Scientist: The target is a Streptomyces peptidoglycan-binding domain-containing protein: MSGPAAPAAAPSSASSTSASATGSTPQATSWRTSDTLRSGDSGPEVTELQQRLAEASLYTGPMDGTYSESVEDAVRAFQRDRHVRGDPRGAYGPNTRRALESETQEP

The starting binder is a nanobody: QVQLQESGGGLVQPGGSLRLSCAASGDISSASSTGWYRQSPGKQRELVATILRSGDTLHVYSVKGRFTISRENAKNAWYLQMNSLKPEDTGVYYCHAFFGLGRGSWGQGTQVTVSS

This is the structural model for those sequences.
């Protein structure tokens, strides 16, 4: 019958809510790309940014995945030095990412 | 490839000053970042200050207001003026130049000792 389908259609039901957050989509990894990173952000994309800035001699803080004031200062200096346009100053947008990745190695 | 040599290190009392120089064997005008790192005993090497080709500077928080970095492309050199030195500034200071992907150069290091 269709009764079992109703619980499956209910990722919102009690049993399906306990399972729905984990299995299917968290491992898609599509979330780590395209976002502009800025002060207050955290995650593995910020860790990569910190590593690339360190390679460029712009950052020495912890590789903790936190977009700190030191990260923001480094990004701002990079943008000014490389004449990067189109991103907010101090934010790691697509134009800044393209420029930094072109001169640094993937960590 | 560019070779780097530091000079100006030594022993100084707290509150004193030193001026470090980095001399490069070749043209540094294309180096996007030229800077100074230091390594204290038992710690990892850390960036102290960097000066970009644009003239922009970055200093680690602990040295802001006390250290000044400058760069002379025509002399293939850059400098670290260190004022108000503290015992915690003791370490081996290295100059470094970054020329882009896979192209960085390090000096051999110069000892700075600030003894009370």

Where do they meet?

Colleague: The binder covers target residues E55 to T60, the helix from D73 to R82, and the area around E103. Numbering is sequential along each chain, not by antibody convention. All structures and effects of sequence changes are inferred by computation, not measured.

Scientist: Binder F98, in CDR3, rests against target E55 and A56. Is F98T bad news for predicted binding?

Colleague: Yes, it suffers badly, and the binder has no reliable placement. Threonine is probably too small to replace the ring's packing.

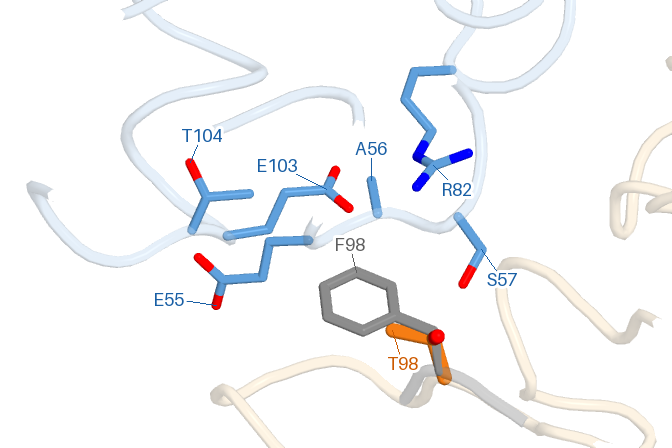
F98T is overlaid on the earlier pose near target E55 and A56, with the old side chain gray, the new one orange and target residues blue. These views use one predicted model apiece and draw its polar contacts as dashes; a bond that most other predictions lack is treated as absent in the text.

Scientist: Binder G102 grazes target E55 and Q105. What happens with G102R?

Colleague: Predicted binding gets much weaker, with no dependable pose. This spot may need glycine's small size or flexibility.

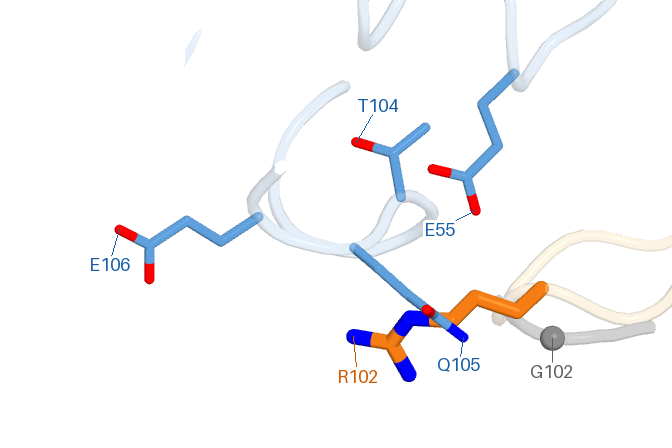
G102R is overlaid on the earlier pose near target E55 and Q105.

Scientist: In CDR1, S32 hydrogen-bonds to target R82, and S33 to target A56's backbone. Is modelled binding lower or higher after S32F/S33T?

Colleague: Higher, so this becomes the parent sequence. Binder F32 lies against target R82 and E103, while T33 keeps the bond. The ring plausibly adds buried surface, but neither swap is tested alone.

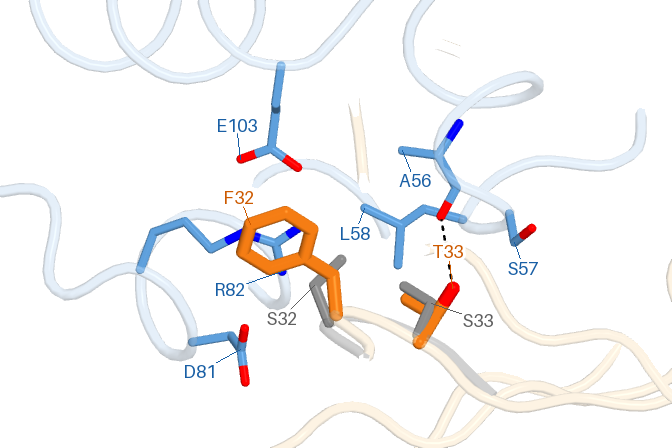
S32F/S33T is shown with target A56, R82 and E103.

Scientist: In CDR2, L52 touches target L58, A77 and D81. Rate L52N as positive, negative or null for predicted affinity.

Colleague: Strongly negative, most likely. No convincing complex emerges, perhaps because polar asparagine suits this partly hydrophobic patch poorly.

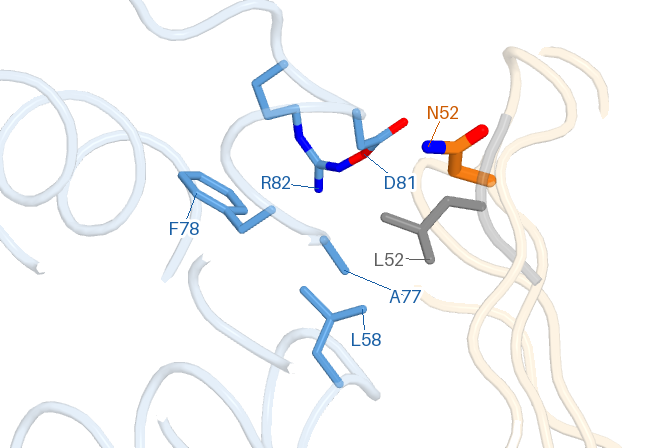
L52N is shown with target L58, A77 and D81.

Scientist: Is L52Y, replacing the same leucine, bad news?

Colleague: Yes, expected binding falls sharply and the pose is uncertain. The patch seems to need leucine's shape as well as its greasiness.

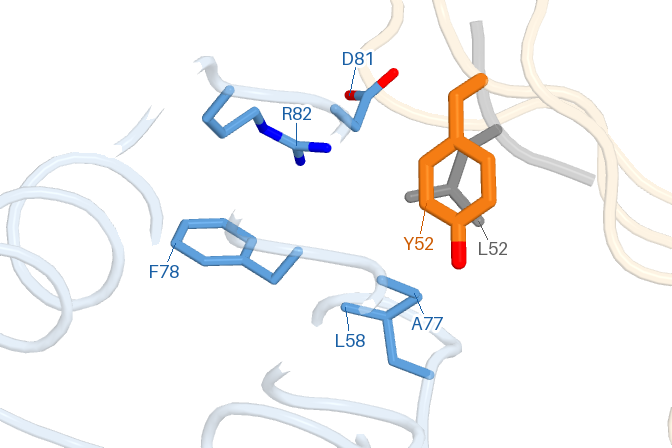
L52Y is shown with target L58, A77 and D81.

Scientist: What happens with L52R/F98W, changing that leucine and the ring against target E55 and A56?

Colleague: Predicted binding gets much weaker, with no trustworthy pose. Burying a charge or enlarging the ring could each be responsible.

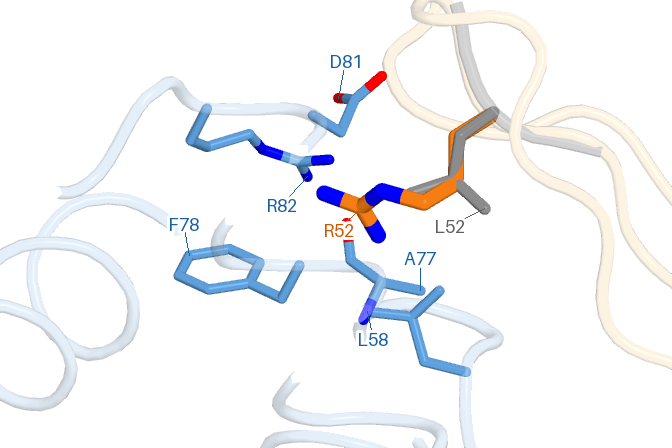
L52R is overlaid on the earlier pose near target L58, A77 and D81.

Scientist: Binder R53 makes a backbone hydrogen bond and a salt bridge to target D81, and sits near target R82. Is computed binding lower or higher after R53Y?

Colleague: Much higher, giving a new parent sequence. Y53 keeps the backbone bond, and binder Y37 gains packing against target S57 and T60, though binder F32 and L52 lose some. Relieving repulsion from positive R82 probably outweighs losing the salt bridge.

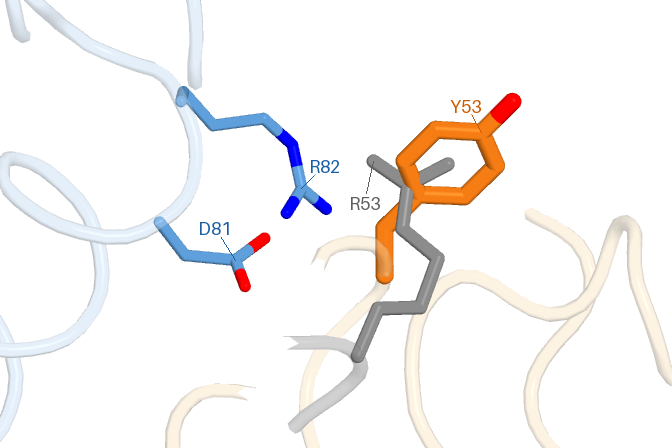
R53Y is shown with target D81 and R82.

Scientist: In CDR3, L101 leans on target E103 and T104, with a backbone-to-backbone hydrogen bond to E103. How would you rate L101K?

Colleague: Strongly negative for predicted affinity. Lysine keeps the bond and touches target S102, T104 and Q105, but stops packing against E103. A nonpolar side chain may fit better, despite the nearby acid.

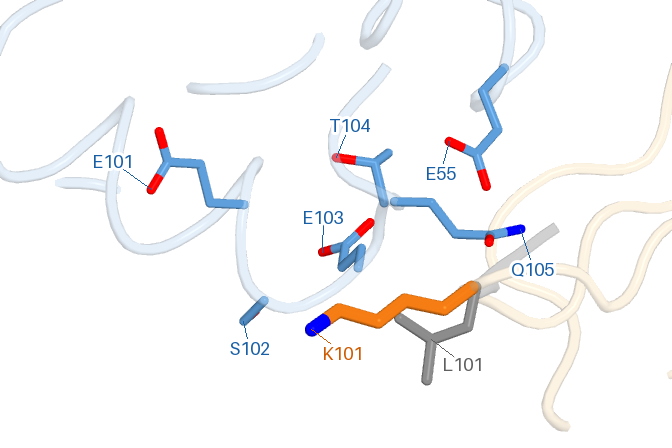
L101K is shown with target S102, E103, T104 and Q105.

Scientist: Is L101G, at the same leucine, bad news?

Colleague: Yes, modelled binding suffers greatly. The backbone bond survives but this residue's packing vanishes, suggesting the bond alone is insufficient.

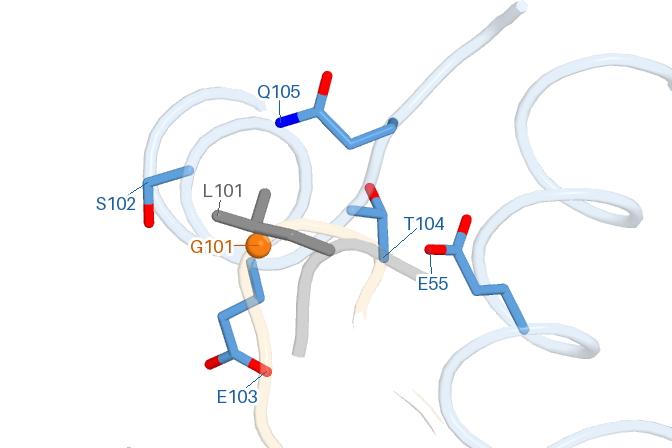
L101G is shown with target E103 and T104.

Scientist: Binder T33 hydrogen-bonds to target A56's backbone. What happens if we go with T33L?

Colleague: Expected binding gets far weaker, and the binder cannot be placed reliably. Leucine lacks the hydroxyl that serine and threonine share, and may crowd the site.

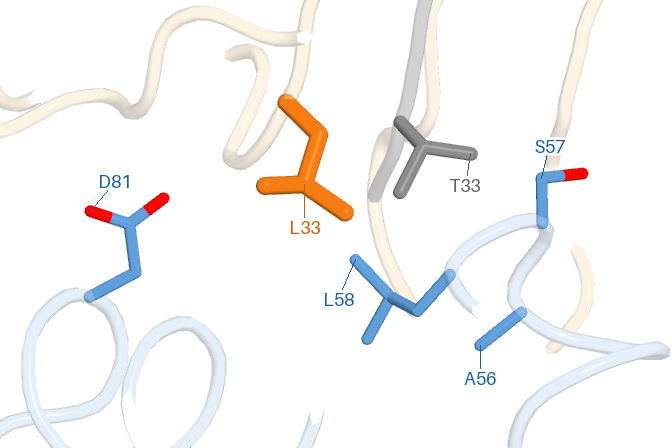
T33L is shown with target A56 and S57.

Scientist: Back to binder L101, against target E103 and T104. Is predicted binding lower or higher after L101Y?

Colleague: Much lower. Tyrosine keeps those contacts and adds target Q105, but binder T33 loses its hydrogen bond. The bulkier ring may shift the binder out of its fit elsewhere.

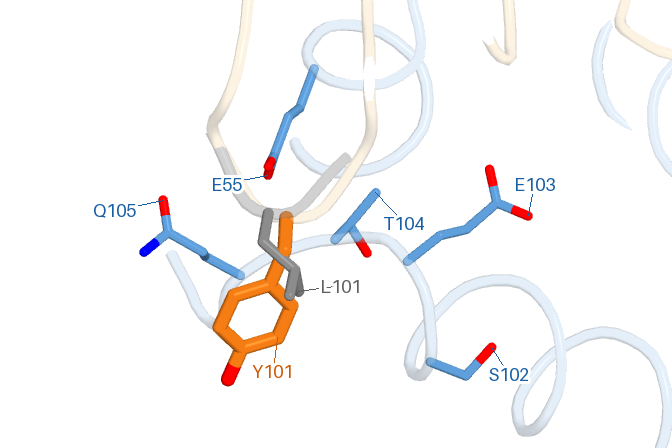
L101Y is shown with target E103, T104 and Q105.

Scientist: Binder G102's backbone now hydrogen-bonds to target E55. Rate G102T for computed affinity.

Colleague: Strongly negative, most likely. The bond disappears, and threonine only brushes target Q105. As with arginine, a side chain seems to disturb the loop's fit.

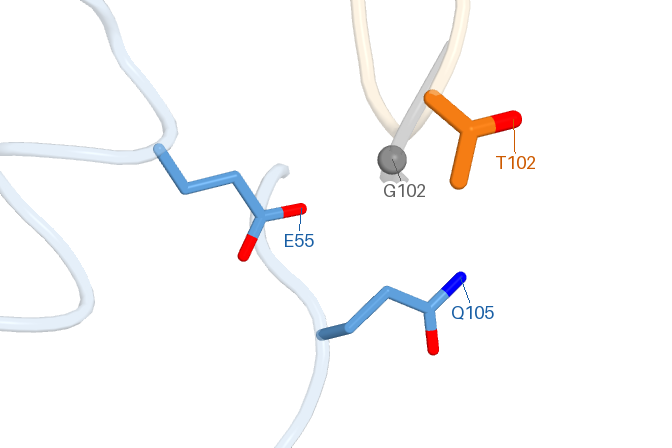
G102T is shown with target E55 and Q105.

Scientist: Binder Y53's backbone bonds to target D81, while binder L58 touches target L58, D73 and A74. Is Y53F/L58I bad news?

Colleague: Yes, predicted binding suffers. F53 hardly reaches D81, and I58 touches target L58 and A77. Binder S54 and G55 also lose bonds to D81, a plausible cause, though this trial cannot separate the swaps.

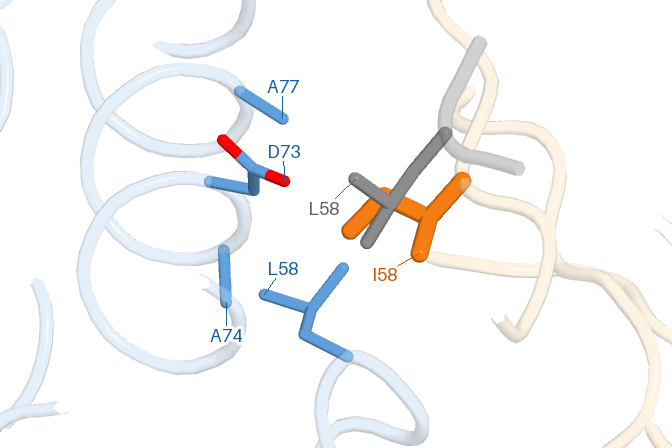
Binder L58I is shown with target L58, D73, A74 and A77.

Scientist: Binder F32 rests on target E103, and binder G55's backbone bonds to target D81. What happens with F32W/G55S?

Colleague: Modelled binding gets weaker. Both contacts persist and W32 adds target R82, so the contacts don't explain the decline.

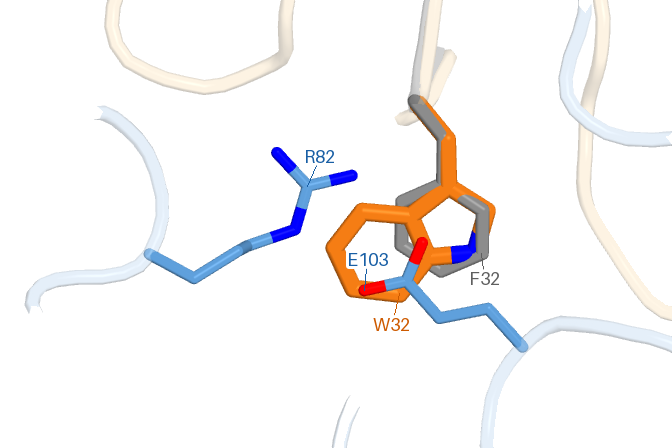
F32W is shown with target R82 and E103.

Scientist: Binder L58 meets target L58, D73 and A74, and binder L101 meets target E103 and T104. Is expected binding lower or higher after L58I/L101A?

Colleague: Much lower. I58 retains only target L58. A101 keeps its backbone bond and touches target T104 and Q105, but loses the E103 packing. Poorer packing at either position could contribute.

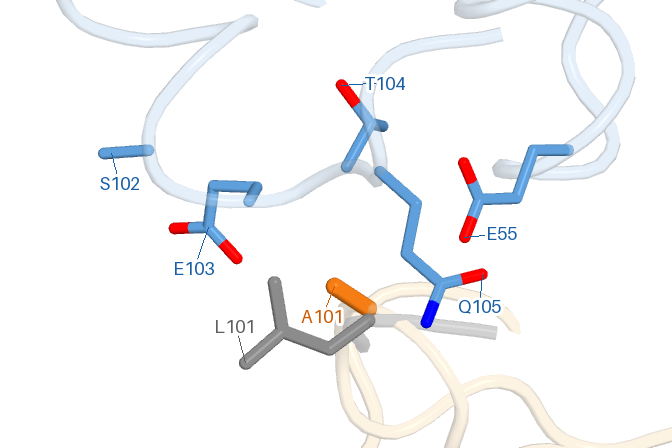
L101A is shown with target E103, T104 and Q105.

Scientist: In CDR1, T34 has no consistent target contact. Is T34N positive, negative or null for predicted affinity?

Colleague: Positive, most likely, and it joins the parent sequence. N34 has no consistent contact either, but binder T50 gains a hydrogen bond to target S57's backbone. The effect may be indirect, through loop positioning.

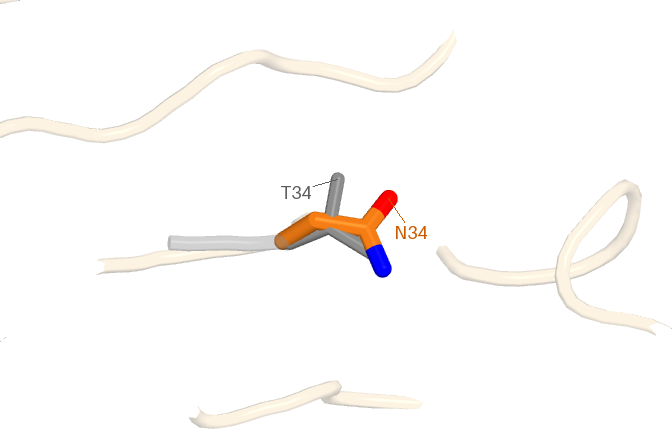
T34N is shown with the old binder overlaid on the new pose and no target residue close enough to draw.

Scientist: Binder F32 now touches target P7 and E103. Is F32Y bad news?

Colleague: No, it's neutral news for predicted binding, so the parent sequence stays. Y32 keeps E103 and loses P7, suggesting either ring supplies the packing that matters.

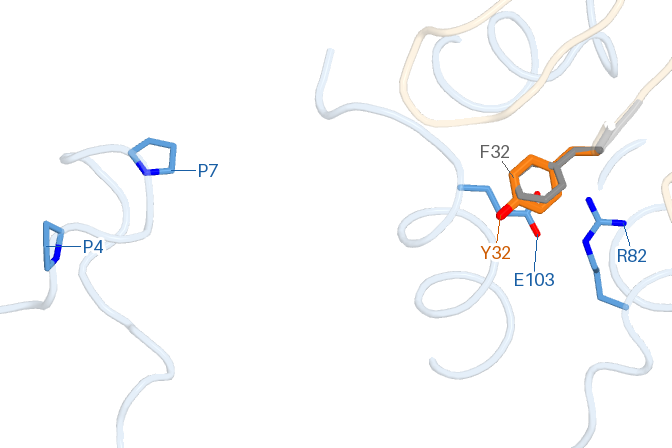
F32Y is shown with target P7, R82 and E103.

Scientist: Which design comes out best overall?

Colleague: The one carrying S32F/S33T/T34N/R53Y, with a confidently modelled interface and far better predicted binding than the start: QVQLQESGGGLVQPGGSLRLSCAASGDISSAFTNGWYRQSPGKQRELVATILYSGDTLHVYSVKGRFTISRENAKNAWYLQMNSLKPEDTGVYYCHAFFGLGRGSWGQGTQVTVSS

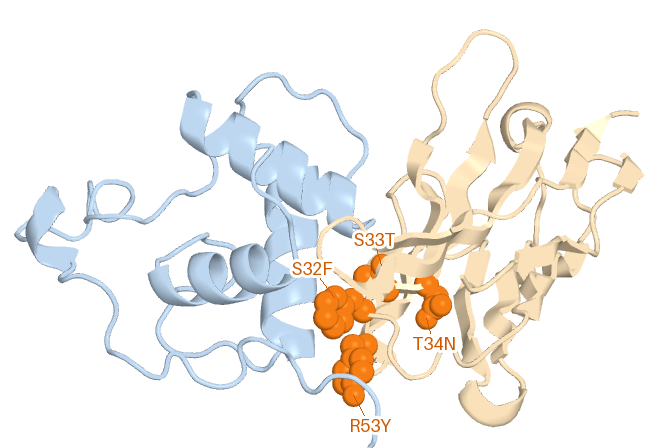
The final complex shows the target pale blue, the binder pale orange and side chains that differ from the start as orange spheres.

Scientist: So what does this target want from a binder?

Colleague: The predictions favor closely fitted nonpolar side chains: binder L52 against target L58 and D81, F98 against target E55 and A56, and L101 against target E103 and T104. They also favor phenylalanine or tyrosine at binder position 32, a small hydroxyl side chain at 33, asparagine at 34, tyrosine over arginine at 53, and glycine at 102.

Polar contacts surround that packing. The binder's backbone from 53 to 56 hydrogen-bonds to target D81, binder D56 forms a salt bridge with target R80, and binder Y37, T50 and H96 bond to target S57, though most of these positions go untested.

The predictions argue against positive charge beside target R82, losing the hydroxyl at binder 33, adding a side chain at 102, or changing size or polarity at 52, 98 and 101.